Scientist: The target is a YbjN domain-containing protein from Sorangium, possibly just one domain of it: MIDVATLQRWTEEIGYRTELVKPSTLRIYPLEEGVVALPAFYVQCTENWVVLSMFGVLDPIEAPSAAAEGAVSLPLVEDTGQAFDLLRHLLEANRDMRVAKFALDDRGEILLCAELPTESLDRSEFADAVERIIEYATTYRHTLLGAGI

The starting design is a 93-residue minibinder: PSIEELERMIRELRRIAGEYVSEEQFRLILEYLEVVKKIKDPKRKEFFKKALRRVLELLIEVIKSKKISKRSKHRIIEHAFNFLKIELRKALQ

Predicted starting complex, target first:
């Protein structure tokens, strides 16, 4: 069975810094420098699923989402038309993405996530999912974040 | 953004593109810009101009980055052009 220690080792072999934040939950830190500042994201290791989740992809850059109490919800736009346009774009992005998808959590927060079955999960499949989360977050944070925030 | 600003960004992209942006992709950018120039509704025009600016900013910054692997650069750029294709279809509606 895959375990969180193995996932941590694989993530660090790819080149990302990690931190074990709960017995079955790993925090991954994307590149500290680069084109777009990305929030840290999480890997939860359960019996049947490895779940990758990045919150705050579309948050303003200055918000320290890792330290904040999670003040970010659905992008708080001035009108419903902007919210609808954003959700339409997320659904369009989902059609073009592989492995990863945008979703809403119980609180209406936007996340970019992937779910991998634990049975027969190997390093290359996991590494691919990690890289896709980062690559799609880079793309869509830049292209979907409104007035260039 | 002004049309002139977008044109400057396209010239910069052309200068740095190297292997990352094909002539077909440049034609898509130019087609998009020409469609946007013809939009009559100012609010709609501004919407699509901003979308192009965001794509151009991403492309330029990804290409220049020293921290992103060639493989990831190509994949991010592919994703950005997929986004632009969708926006072009909307602009033509």

How does it sit?

Colleague: All structures and outcomes here are computed rather than measured, so real binding may differ. Binder helix 4 lies along the target's helical stretch from D128 to L144 and reaches its H89 and E92. Helix 3 meets target T139, H142 and T143, while the loop between these helices rests against target loop residues E33 and V35.

Scientist: With that as the parent, what does R75K do?

Colleague: R75, in helix 4, forms salt bridges with target D128 and E135, close to target R132. The mutant is a poorer predicted binder. Lysine still touches E135 but makes neither bridge, although binder R71 now pairs with E135. Arginine's broad charged tip probably spans the acids better.

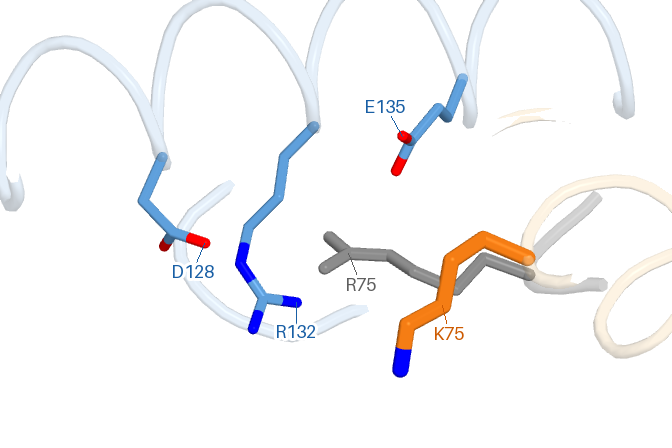
R75K is shown with the old side chain in gray, the new one in orange, and target D128, R132 and E135 in blue. Dashes in these pictures mark polar contacts in a single prediction; some don't hold up in repeat predictions, and the text doesn't count them.

Scientist: What about E61W with R75Y?

Colleague: E61, in helix 3, rests on target V35, and R75 holds those salt bridges. This is a far poorer predicted binder, with no reliable placement on the target. Losing the arginine's charge or adding bulky rings could be responsible.

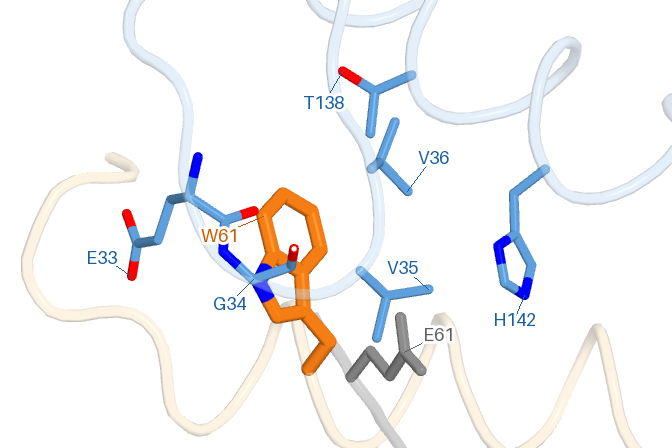
E61W is shown with target V35, T138 and H142.

Scientist: And S72R with H79T?

Colleague: In helix 4, S72 hydrogen-bonds to target E135 and H79 lies against target Y136 and T139. The pair makes a poorer predicted binder. Yet R72 gains a hydrogen bond to target Y16 and salt bridges to E33, E131 and E135, while T79 keeps histidine's partners and adds target Y140. The contacts don't explain the drop.

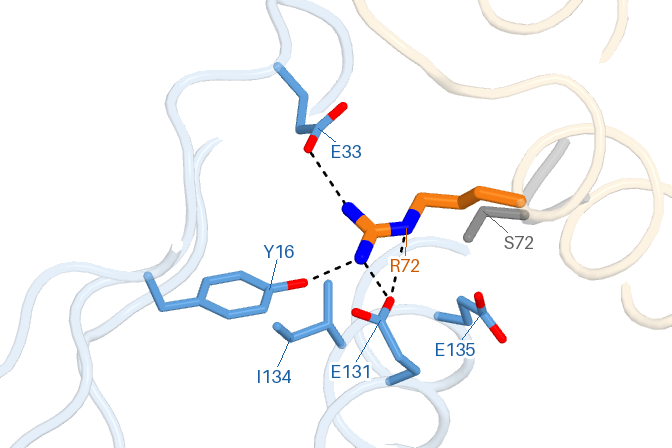
S72R is shown among target Y16, E33, E131 and E135.

Scientist: How do V62I and I76L fare together?

Colleague: V62, in helix 3, grazes target V35, and I76, in helix 4, sits against target E135 and T138. The mutant is a much poorer predicted binder, and its bound position is uncertain. Both edits keep the hydrophobic character, so shape may matter at one site or both.

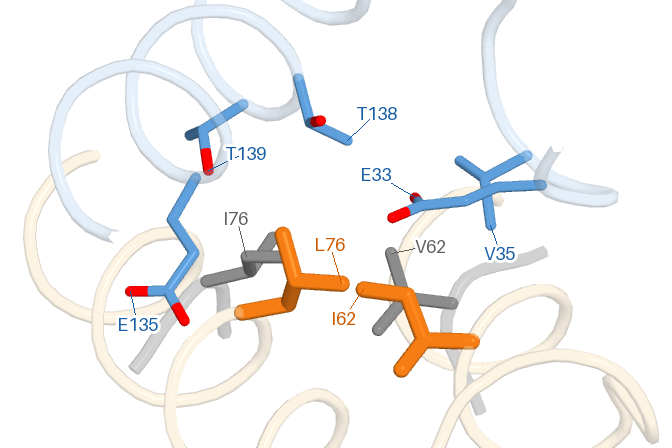
I76L and V62I are shown with target V35, E135 and T138.

Scientist: What about V62M alone?

Colleague: It replaces that same glancing contact with target V35, and the mutant is a comparable predicted binder, so the parent stays. Methionine finds no lasting partner. That tolerance casts suspicion on I76L in the previous pair, without proving it.

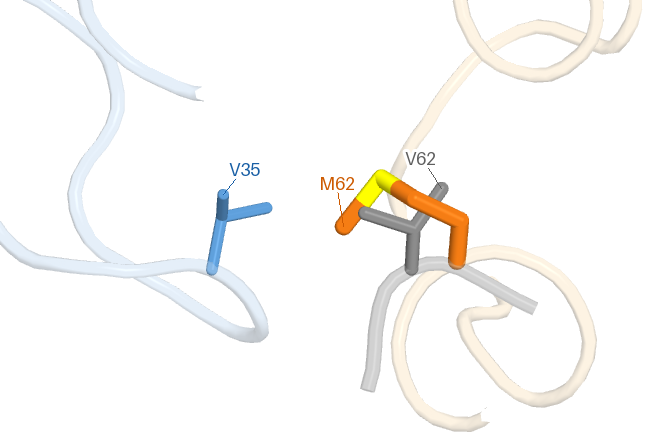
V62M is shown beside target V35.

Scientist: And R54K with E87L?

Colleague: R54, in helix 3, leans on target T143. E87, in helix 4, hydrogen-bonds to target H89 and sits near the like-charged target E92. The result is a far poorer predicted binder. No dependable complex emerges, so there are no contacts to explain why.

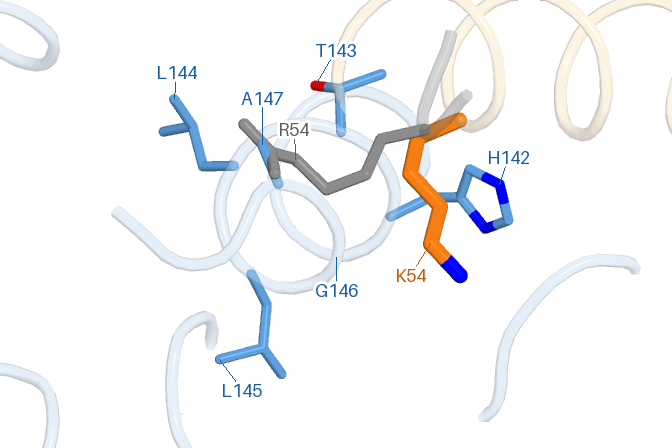
R54K is shown with target H142 through A147.

Scientist: What if R54K comes with E61K?

Colleague: The old residues touch target T143 and V35, respectively. This mutant is a far better predicted binder and becomes the parent. Both contacts remain, and K54 adds hydrogen bonds involving backbone atoms with target H142 and L145. Binder H79 also reaches target E135, and binder N82 meets target D96. A positive charge at 61 may suit the target loop carrying E32 and E33, though no salt bridge appears and neither edit is isolated.

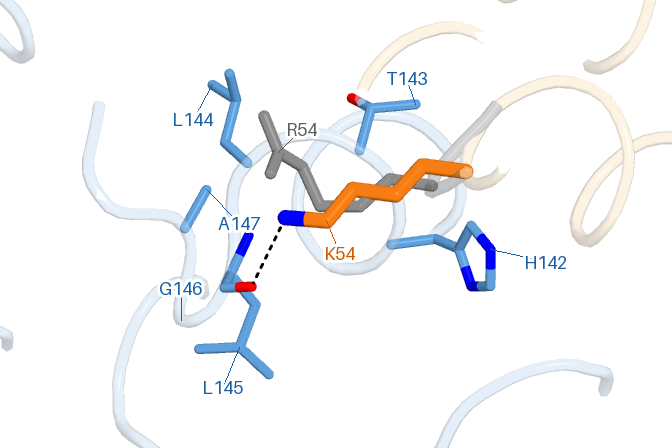
R54K is shown near target H142, T143 and L145.

Scientist: From this parent, what does K54A do?

Colleague: K54 has those contacts with target H142, T143 and L145. Alanine gives a better predicted binder and is carried forward. The L145 bond goes, but A54 keeps the others and touches target G146, while binder F47 and K50 settle against target A147. A small, helix-favoring side chain probably lets helix 3 fit more closely.

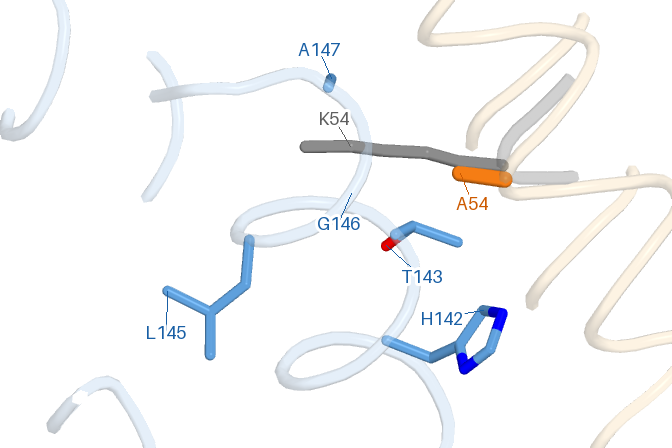
K54A is shown with target H142, T143, G146 and A147.

Scientist: How about E57M with R71V?

Colleague: E57, in helix 3, only brushes target H142, and R71, in helix 4, pairs with target D128 in this parent. Together the edits give a poorer predicted binder. Neither new residue holds a contact, and binder L58 loses its backbone hydrogen bond to H142. Either lost polar interaction could contribute.

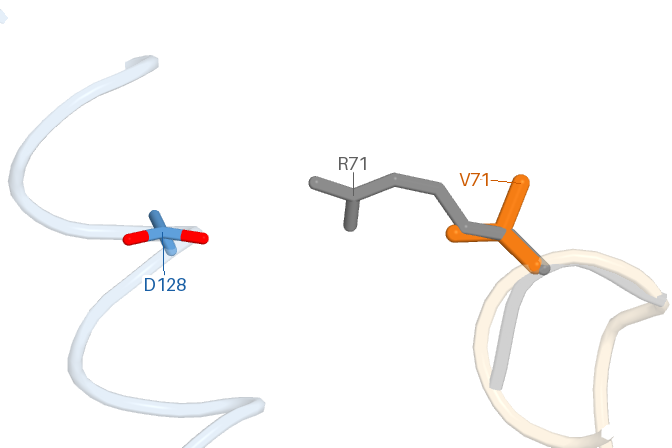
R71V is shown beside target D128.

Scientist: And I68M with S72R?

Colleague: Loop residue I68 touches target V35, and S72 hydrogen-bonds to target E135. This is a better predicted binder, and both edits join the parent. M68 covers target E33 and V35. R72 bridges to target E33 and E131, hydrogen-bonds to Y16 and lies along I134 and E135. Binder S65 gains a bond to the E33 backbone, although binder K67 and R71 lose salt bridges. The pair seems to tie the target's loop and helix to the binder together, which hints that H79T was the liability earlier.

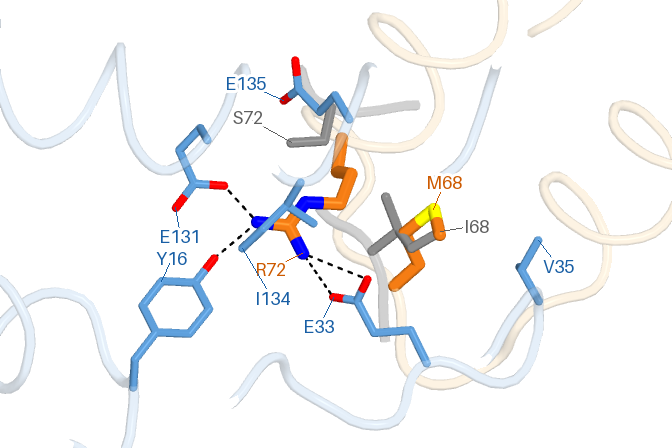
S72R and I68M are shown with target Y16, E33, V35 and E131.

Scientist: What happens with E57D and E87A?

Colleague: E57 skims target H142, and E87 sits near target E92. The mutant is a poorer predicted binder. D57 gains a hydrogen bond to H142 and A87 removes a like-charge pairing, so the contacts don't account for it. Aspartate's weaker preference for helices is one possibility.

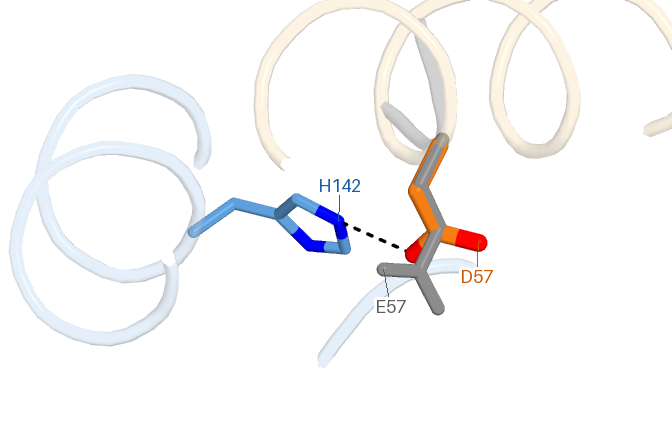
E57D is shown beside target H142.

Scientist: And F47H with R72M?

Colleague: F47, in helix 3, rests on target A147 and I149, while R72 links target Y16, E33 and E131. A poorer predicted binder results. H47 keeps only I149. M72 lies against target E131, I134 and E135 without polar bonds, and binder V62, S65 and M68 lose contacts with the target loop. Losses at either site may matter.

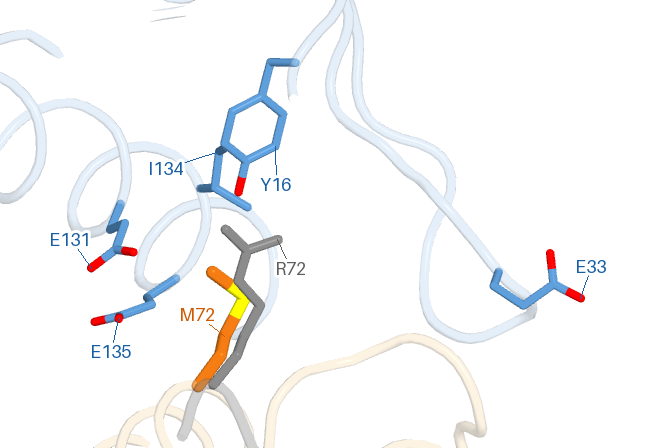
R72M is shown among target Y16, E33, E131 and I134.

Scientist: What about E57L with R72N?

Colleague: E57 has its faint contact with target H142, and R72 its polar network. This mutant is a far poorer predicted binder. L57 has no stable partner, and N72 hardly reaches target E131 and E135. Binder S65 and M68 let go of target E33, and binder F83 of target Y140. Asparagine is probably too short, besides being uncharged, though E57L may contribute.

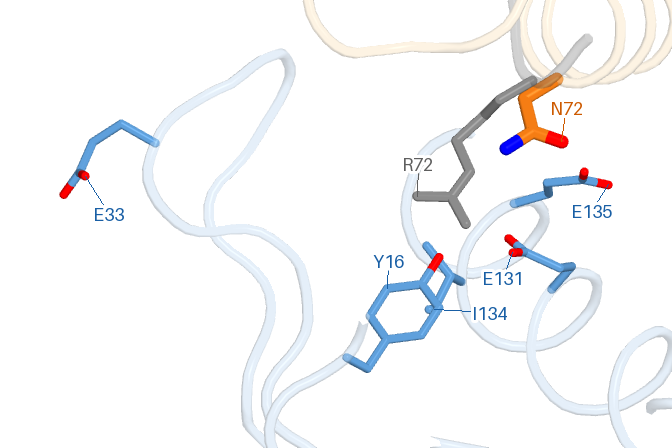
R72N is shown with target E33, E131 and E135.

Scientist: And R75M with A80Q?

Colleague: R75 bridges target D128 and E135, and A80, also in helix 4, just reaches target T139. The pair yields a much poorer predicted binder that cannot be placed with confidence. Methionine cannot form salt bridges, which fits the other edits at 75, but glutamine might also crowd the interface.

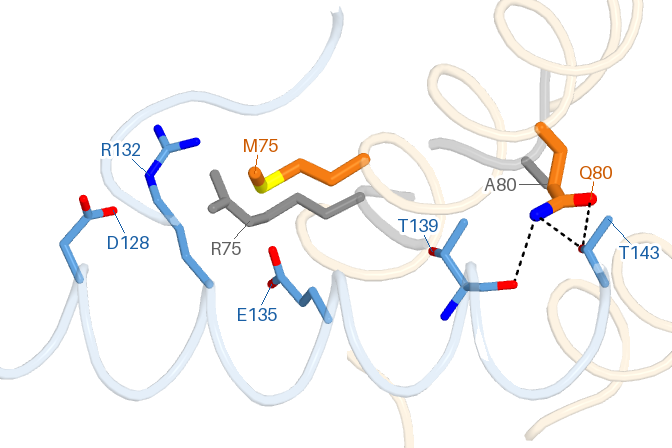
R75M and A80Q are shown with target D128, E135 and T139.

Scientist: What does R72L do alone?

Colleague: R72 bonds with target Y16, E33 and E131 and lies along I134 and E135. Leucine makes a far poorer predicted binder. It touches only E135, and binder S65, M68 and F83 lose the same contacts as in the asparagine mutant. This isolates position 72 and suggests that arginine's reach and charge also support the surrounding interface.

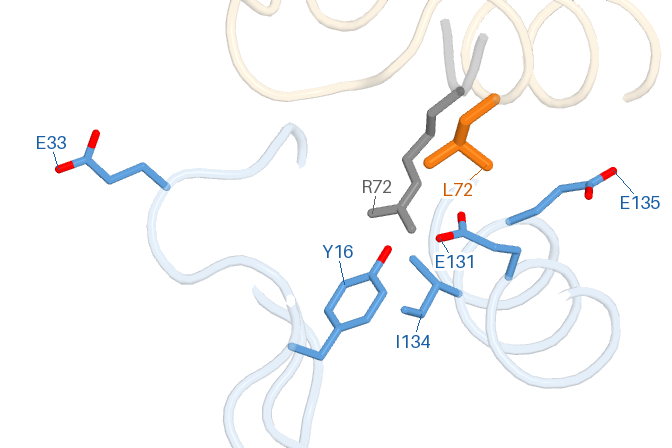
R72L is shown among target Y16, E33, E131 and E135.

Scientist: Which design comes out best overall?

Colleague: The one carrying R54A, E61K, I68M and S72R, a far better predicted binder than the start, with a confidently modelled interface: PSIEELERMIRELRRIAGEYVSEEQFRLILEYLEVVKKIKDPKRKEFFKKALRAVLELLIKVIKSKKMSKRRKHRIIEHAFNFLKIELRKALQ

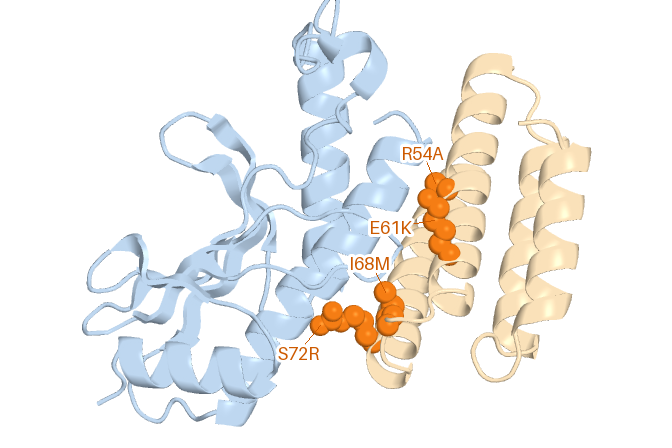
The final complex shows the target in pale blue and the binder in pale orange, with side chains that differ from the start as orange spheres.

Scientist: So what does this target want from a binder?

Colleague: The predictions favor arginines on helix 4 facing the target's acids, with R72 at E33 and E131, and R75 at D128 and E135. Binder L58, I76, H79 and F83 cover the target helix from E135 to L144, and binder K90 pairs with target E92, though none of these is varied alone.

They also favor a small residue at 54, with binder F47 resting on target A147 and I149. Near target V35, they favor lysine at 61 and methionine at 68, each supported only as part of a pair.

Above all, they argue against replacing either arginine with something shorter or neutral. Paired edits also suggest caution at binder positions 57, 76, 79 and 87, even when a change looks conservative or adds a contact.